# Mutating a minibinder against a YdhG-like protein

The target is a YdhG-like domain-containing protein from Flavobacteriia.

Target sequence: MSTPIFPPNRPFTKKRCFEWRAFIRTQCPNAEEVISYGMPAFKETKVLVYYEAFKNHVGFYPTAAPIVRFEEELKASGLTFSKGAVQLPLTGVWPEALLIQMIAYRQEVAGVKVLRS

Starting binder sequence: NDEEIERIIRQIIIIFILLAAIIKFILRRLDNINEDFLDDVDMVFDRDQSRLLEMVDDEEEREELKEKFKVLKKIIMRAARRLMRRVLRRRRRQ

A model of the two together, with the target as the first chain:
Amino acid sequence: MSTPIFPPNRPFTKKRCFEWRAFIRTQCPNAEEVISYGMPAFKETKVLVYYEAFKNHVGFYPTAAPIVRFEEELKASGLTFSKGAVQLPLTGVWPEALLIQMIAYRQEVAGVKVLRS
Amino acid sequence: NDEEIERIIRQIIIIFILLAAIIKFILRRLDNINEDFLDDVDMVFDRDQSRLLEMVDDEEEREELKEKFKVLKKIIMRAARRLMRRVLRRRRRQ
């Protein structure tokens, strides 16, 4: 059993980051959790997504391609984002359908596919 | 006035810290530049920007820094693109 990247007994503001980690794990079941560029990340052939806890948000880093592809949906969602980062608020409901699509698109661009015909 | 001078110095220090971190990232990546390099620089810049902006309590100062970081990012991304092209050309000749 590996030690979590973030100690599970940290203050309440870390709770959303662990929820995000669990969410990515459901979307990337074959990915290895690593530390890359000083951040926790999910890796298969290459790193798919990175994330980091901040005081007022969880940083979601799916690389530029998903952000460019889903720019209009991100604008409509009200999430703060840039070409390299999406900020997930610590309160409220995340737009899970959009986030699933972005992770799936990242897997496609990275050449990581579910192993079936 | 003394407050304004202190603000300017703080911004210079923060900009230097960001620049140094990005340069360090690029240098460590030189041995493994690939098709993901520019996206990785873009991401690491935005991540480091978030880390540094959290250290600034004043909202107006944070917005001023964000604007300066936009300019810096354009410069860095241009340089990173030129660097990537040069390294890939060298590898093809070898």

All structures and binding outcomes here are computed predictions, not measurements.

## Phenylalanine 25 to tyrosine, methionine 43 to leucine

Would these two binder mutations tighten or loosen the predicted grip on the target?

Result: Loosen it, greatly. In the starting binder, Phe25 in the first helix touches target Tyr37, while Met43 in the second lies against target Tyr37, Met39, Tyr50 and Tyr61. The variant cannot be placed reliably, so it is unclear whether the added hydroxyl or the branched leucine is responsible. The starting design remains the parent sequence.

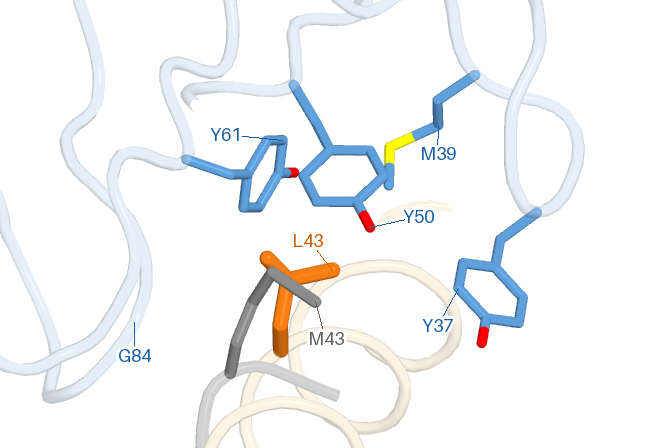
Methionine 43 to leucine, with the old side chain gray, the new one orange, and target residues including Tyr37, Met39, Tyr50 and Tyr61 blue. In every panel, a dashed line is a polar contact in that particular model; only those that persist from model to model count as bonds in the text.

## Glutamate 35 to histidine, arginine 47 to glutamine

Would ordering this variant give me a better binder than I have now?

Result: No, a much worse one is predicted. Binder Glu35, in a loop, forms a salt bridge with target Lys46. Binder Arg47, in the second helix, pairs with target Glu52, hydrogen-bonds to the backbone of Tyr37, and rests against Met39 and Tyr61. The variant gives up both charges and has no dependable bound structure.

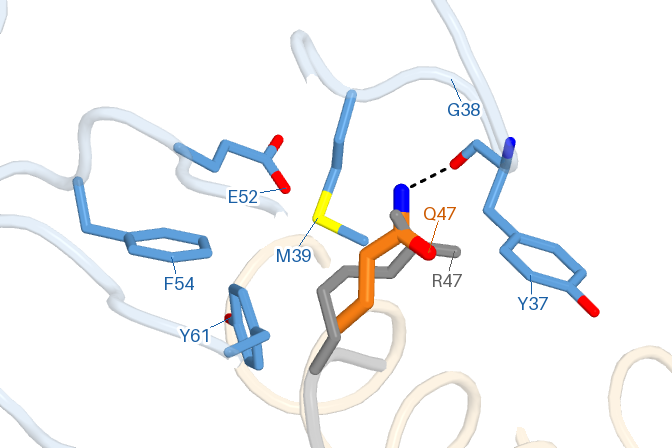
Arginine 47 to glutamine, with target Tyr37, Met39, Glu52 and Tyr61.

## Methionine 43 to isoleucine, glutamate 54 to aspartate

True or false: these mutations weaken predicted binding.

Result: False, predicted binding becomes stronger. Binder Ile43 keeps target Tyr50 and Tyr61, and trades Tyr37 and Met39 for Thr63. Binder Asp54 retains the contacts with target Phe54 and Lys55, and its own backbone now hydrogen-bonds to Lys55.

Elsewhere, binder Asp57 gains a salt bridge to target Lys55, Asp46 reaches target Ala85, and Arg29 settles against target Tyr37. The more compact side chains may seat the helix better, though neither can be credited alone. This variant becomes the parent sequence.

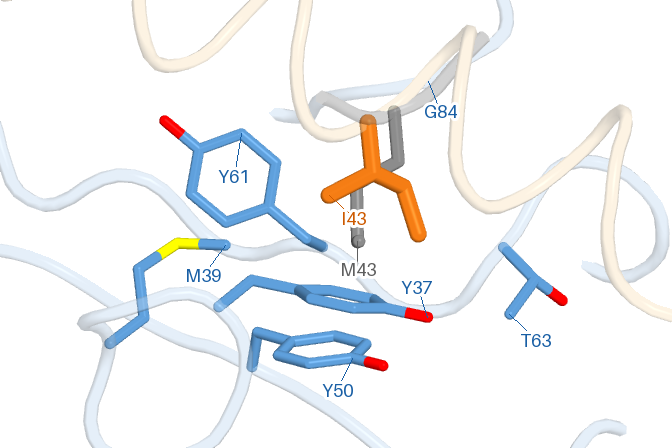
Methionine 43 to isoleucine, with target Tyr37, Met39, Tyr50, Tyr61 and Thr63.

## Glutamate 35 to phenylalanine, arginine 47 to asparagine

Where does this variant stand relative to the parent sequence?

Result: Far behind it in predicted binding. No trustworthy complex emerges. Binder Phe35 cannot form a salt bridge with target Lys46, and the short, neutral Asn47 cannot form one with target Glu52. The paired mutations leave the cause unresolved.

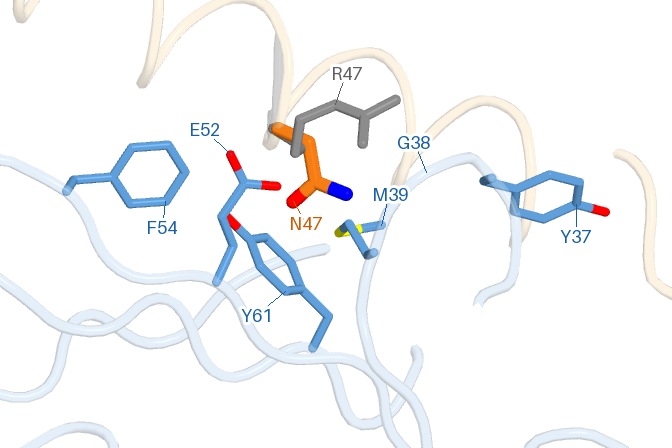
Arginine 47 to asparagine, laid onto the parent's pose, with target Tyr37, Met39, Glu52 and Tyr61.

## Arginine 29 to asparagine, glutamate 35 to valine

Is binding to the target preserved in this variant?

Result: Yes, essentially preserved in the prediction. Binder Asn29, in the first helix, only grazes target Tyr37, where arginine lay against it. Val35 loses the salt bridge to target Lys46 and finds no lasting partner. Both contacts appear dispensable, which points toward position 47 in the earlier pairs. The parent sequence stays.

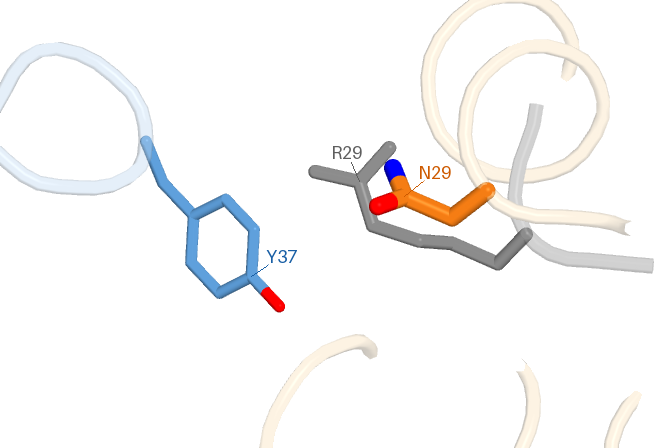
Arginine 29 to asparagine, with target Tyr37.

## Arginine 47 to alanine

Would trimming binder Arg47 to alanine tighten or loosen the predicted grip?

Result: Loosen it, sharply. Alanine touches only target Met39, losing the Glu52 salt bridge, the Tyr37 backbone hydrogen bond and the Tyr61 contact. Binder Asp46 also loses its hydrogen bond to the backbone of target Gly84. This single mutation suggests that arginine anchors the helix through both its length and its charged tip.

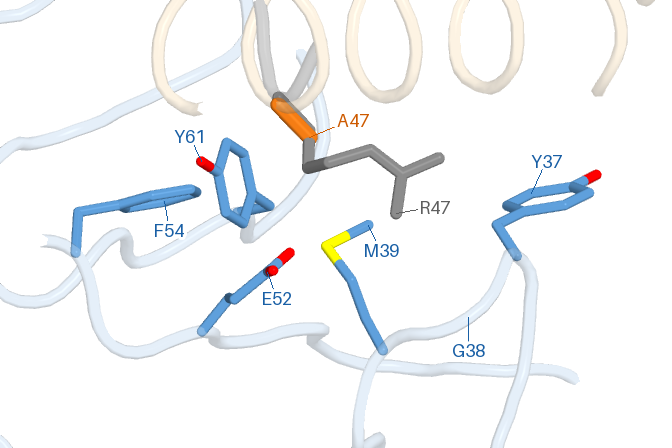
Arginine 47 to alanine, with target Tyr37, Met39, Glu52 and Tyr61.

## Aspartate 36 to asparagine, isoleucine 43 to leucine

Would ordering this pair of mutations give me a better binder?

Result: No, the variant is expected to bind much worse. Binder Asn36, in the second helix, loses aspartate's salt bridge to target Lys46, and binder Glu35 loses its bridge too. Leu43 returns to the contacts methionine made, regaining target Tyr37 and Met39 but leaving Thr63. Binder Asp39 also leaves Thr63, and Arg29 leaves target Tyr37. The missing charge, the altered branching or both could be responsible.

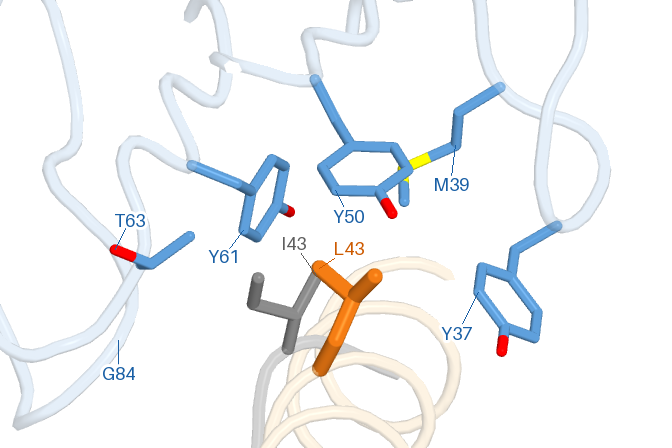
Isoleucine 43 to leucine, with target Tyr37, Met39, Tyr50, Tyr61 and Thr63.

## Arginine 47 to valine, aspartate 54 to methionine

True or false: this variant is a weaker binder than the parent sequence.

Result: True, it is predicted to be far weaker. Its position on the target is uncertain. Binder Val47 has no polar tip for target Glu52, and Met54 puts a nonpolar side chain where aspartate met target Phe54 and Lys55. Losing arginine could be enough, so little can be inferred about methionine.

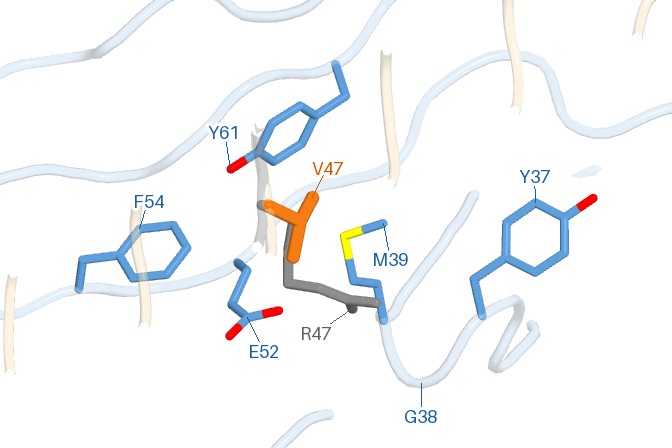
Arginine 47 to valine, laid onto the parent's pose, with target Tyr37, Met39, Glu52 and Tyr61.

## Aspartate 40 to leucine, aspartate 46 to tryptophan

Where do these second-helix mutations leave the binder relative to the parent sequence?

Result: Far behind in computed binding. Binder Leu40 still touches target Tyr37 but loses aspartate's hydrogen bond to it. Trp46 spreads across target Tyr61, Ser82, Ala85 and Gln87, giving up the hydrogen bonds to Ser82 and the Gly84 backbone. Binder Ile43 shifts from target Thr63 toward Met39, while Val44 leaves target Tyr37. The added nonpolar bulk apparently fails to make up for these losses.

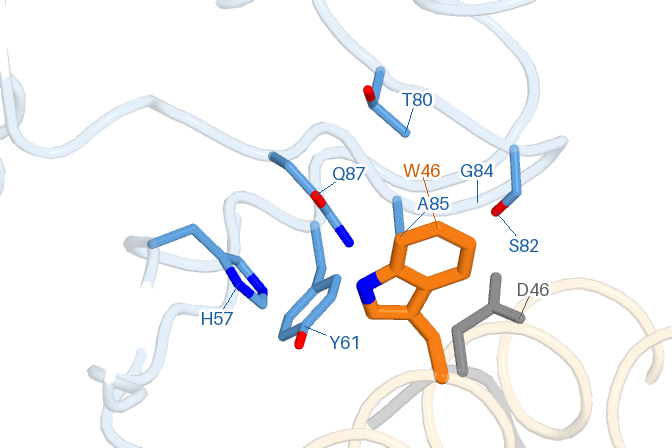
Aspartate 46 to tryptophan, with target Tyr61, Ser82, Gly84, Ala85 and Gln87.

## Arginine 51 to glutamate

Is binding preserved when the charge at binder position 51 is reversed?

Result: No, predicted binding is reduced. Arg51, one helical turn beyond Arg47, pairs with target Glu52 and hydrogen-bonds to the Gly38 backbone. Glutamate keeps only the contact with target Phe54. Binder Arg47 also loses target Glu52 and Tyr61, so a negative charge beside Glu52 probably unsettles the neighboring anchor as well.

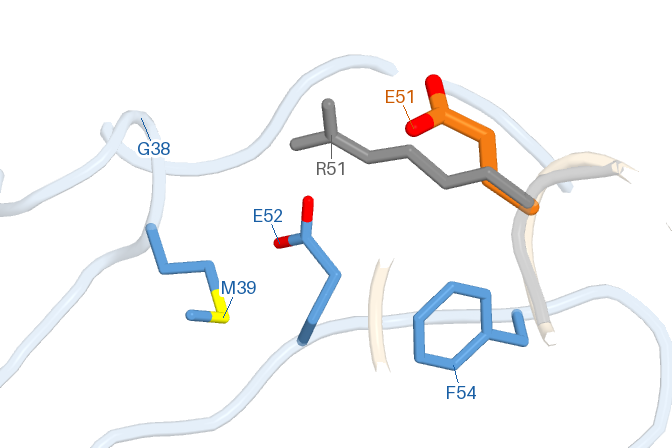
Arginine 51 to glutamate, with target Gly38, Met39, Glu52 and Phe54.

## Arginine 47 to phenylalanine

Would phenylalanine in place of binder Arg47 tighten or loosen the predicted grip?

Result: Loosen it, by a wide margin. The ring lies against target Met39, Glu52, Phe54 and Tyr61, but supplies neither the salt bridge nor the backbone hydrogen bond. Binder Arg29, Asp39 and Asp42 also lose contacts. Filling this space seems insufficient without a polar partner for Glu52.

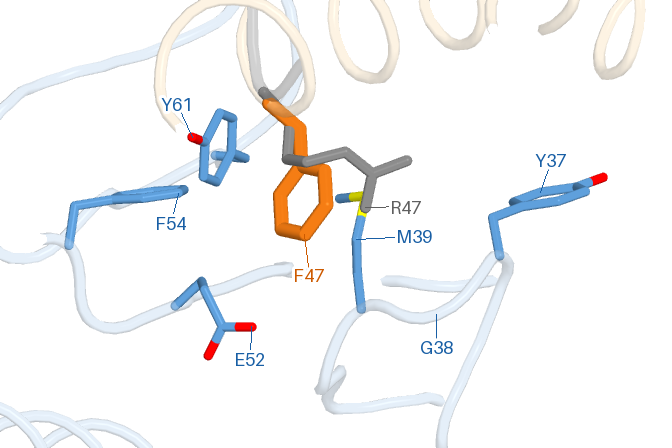
Arginine 47 to phenylalanine, with target Met39, Glu52, Phe54 and Tyr61.

## Aspartate 40 to leucine, aspartate 46 to isoleucine

Would ordering this variant get me a better binder than the parent sequence?

Result: No, a far poorer one is predicted. Binder Leu40 touches target Tyr37 and Tyr50, while Ile46 keeps only target Ala85. The hydrogen bonds of both aspartates disappear, and binder Asp42 lets go of target Lys83 and Gly84. Tryptophan's bulk is therefore unlikely to be the whole explanation for the earlier loss, but the shared Leu40 prevents assigning either result to position 46.

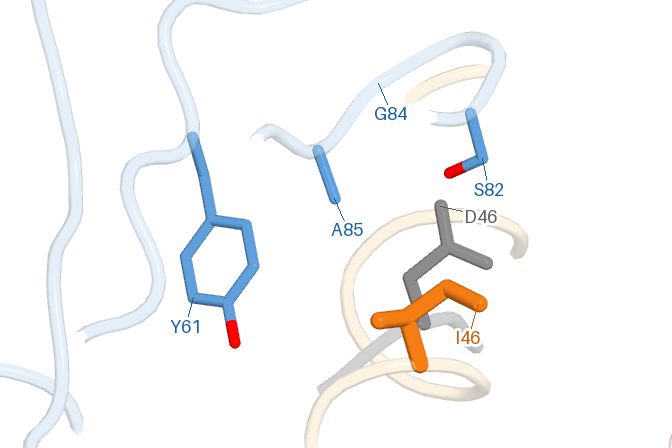
Aspartate 46 to isoleucine, with target Tyr61, Ser82, Gly84 and Ala85.

## Arginine 47 to serine

True or false: serine at binder position 47 weakens binding.

Result: True, predicted binding is weaker. Serine touches target Met39 and hydrogen-bonds to Glu52, but loses the salt bridge and the links to Tyr37 and Tyr61. Binder Asp46 again loses its bond to target Gly84. The drop is smaller than with alanine or phenylalanine, perhaps because the hydroxyl partly satisfies Glu52.

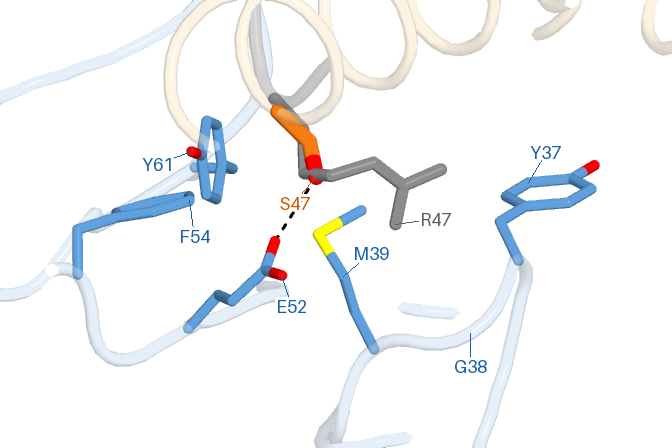
Arginine 47 to serine, with target Tyr37, Met39, Glu52 and Tyr61.

## Glutamate 35 to aspartate

Where does the variant with binder Asp35 stand relative to the parent sequence?

Result: About level in predicted binding. The shorter acid loses the salt bridge to target Lys46 and only brushes Lys113. As with valine, this loop contact seems optional, possibly because binder Asp36 can also pair with Lys46. The mutation is not carried forward.

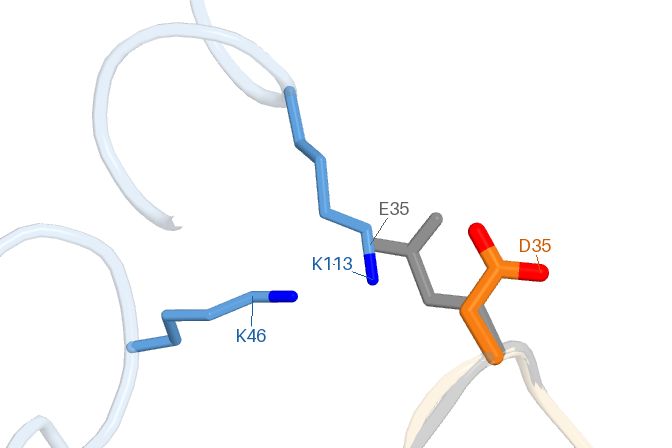
Glutamate 35 to aspartate, with target Lys46 and Lys113.

## Aspartate 46 to lysine, arginine 51 to glutamine

Is binding preserved with these two mutations?

Result: No, it is predicted to fall steeply. No reliable binding arrangement is found. Binder Lys46 cannot accept hydrogen bonds as aspartate does from target Ser82 and Gly84, and it brings positive charge near target Lys83. Gln51 removes a charged partner for target Glu52. Either change could contribute.

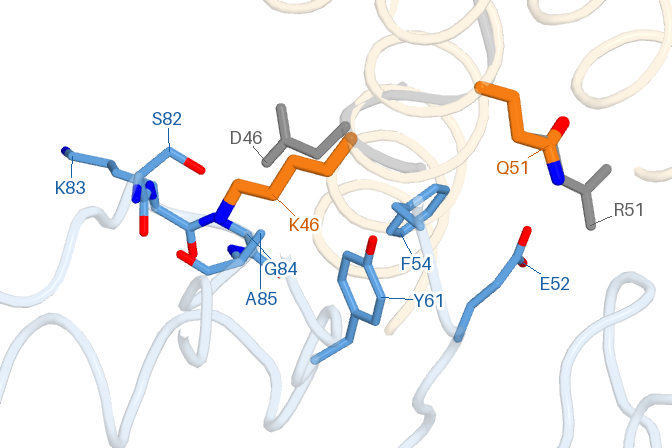
Aspartate 46 to lysine and arginine 51 to glutamine, laid onto the parent's pose, with target Glu52, Phe54, Ser82, Lys83 and Gly84.

## Aspartate 42 to glutamine

Would glutamine at binder position 42 tighten or loosen the predicted grip?

Result: Tighten it. Asp42, in the second helix, touches target Lys83 and hydrogen-bonds to the Gly84 backbone. Glutamine drops that bond and lies against both residues. A longer, neutral side chain may fit this target loop better, though the contacts do not clearly explain the gain. This variant becomes the parent sequence.

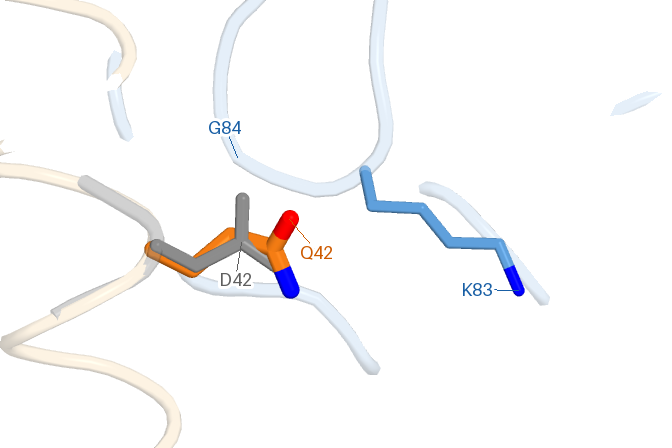
Aspartate 42 to glutamine, with target Lys83 and Gly84.

## Aspartate 46 to glutamate

Would ordering the variant with binder Glu46 give me a better binder?

Result: No, an equivalent one is predicted. Glutamate keeps the hydrogen bond to target Ser82, still touches Gly84 and Ala85, and reaches Tyr61, which binder Arg47 leaves. The hydrogen bond to the Gly84 backbone passes to binder Gln42. Either acid seems to suit this site, and the parent sequence stays.

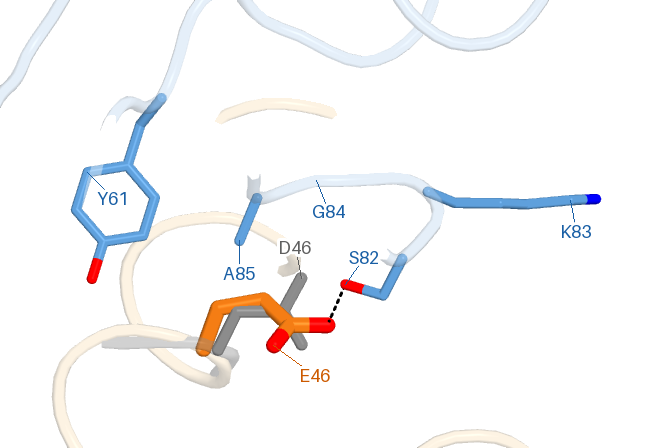
Aspartate 46 to glutamate, with target Tyr61, Ser82, Gly84 and Ala85.

## What the predictions favor

The best design carries methionine 43 to isoleucine, glutamate 54 to aspartate and aspartate 42 to glutamine. It has a confidently modelled interface and is predicted to bind far better than the starting design.

Final binder sequence: NDEEIERIIRQIIIIFILLAAIIKFILRRLDNINEDFLDDVQIVFDRDQSRLLDMVDDEEEREELKEKFKVLKKIIMRAARRLMRRVLRRRRRQ

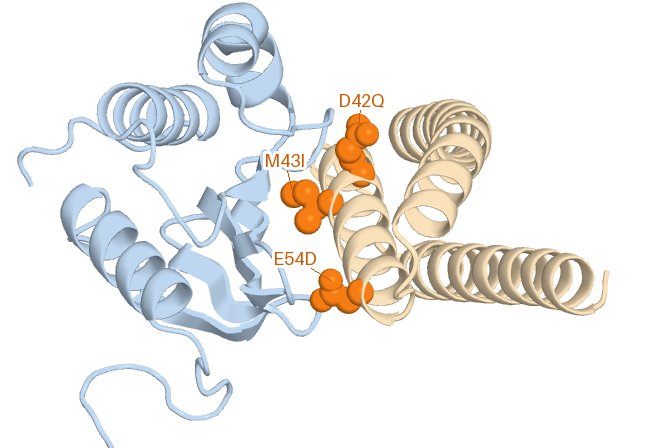
The final complex, with the target pale blue, the binder pale orange, and side chains that differ from the start as orange spheres.

The binder's second helix carries most of the interface. The predictions most clearly favor arginine at 47, spanning target Met39 and Tyr61 to reach Glu52 and the Tyr37 backbone, with Arg51 as another positive partner for Glu52. They also favor Gln42 against target Lys83 and Gly84. Ile43, against target Tyr50, Tyr61 and Thr63, and Asp54, beside target Phe54 and Lys55, are favored as a pair.

Binder position 46 accepts either acid for hydrogen bonding to target Ser82. Asp40 at target Tyr37 and Asp36 at target Lys46 seem worth keeping, though neither is tested alone. Binder positions 29 and 35 look more forgiving.

The predictions argue against replacing binder Arg47, putting a negative charge at 51, or making both 40 and 46 nonpolar. Leucine at 43 and lysine at 46 also warrant caution, although each appears only alongside another mutation.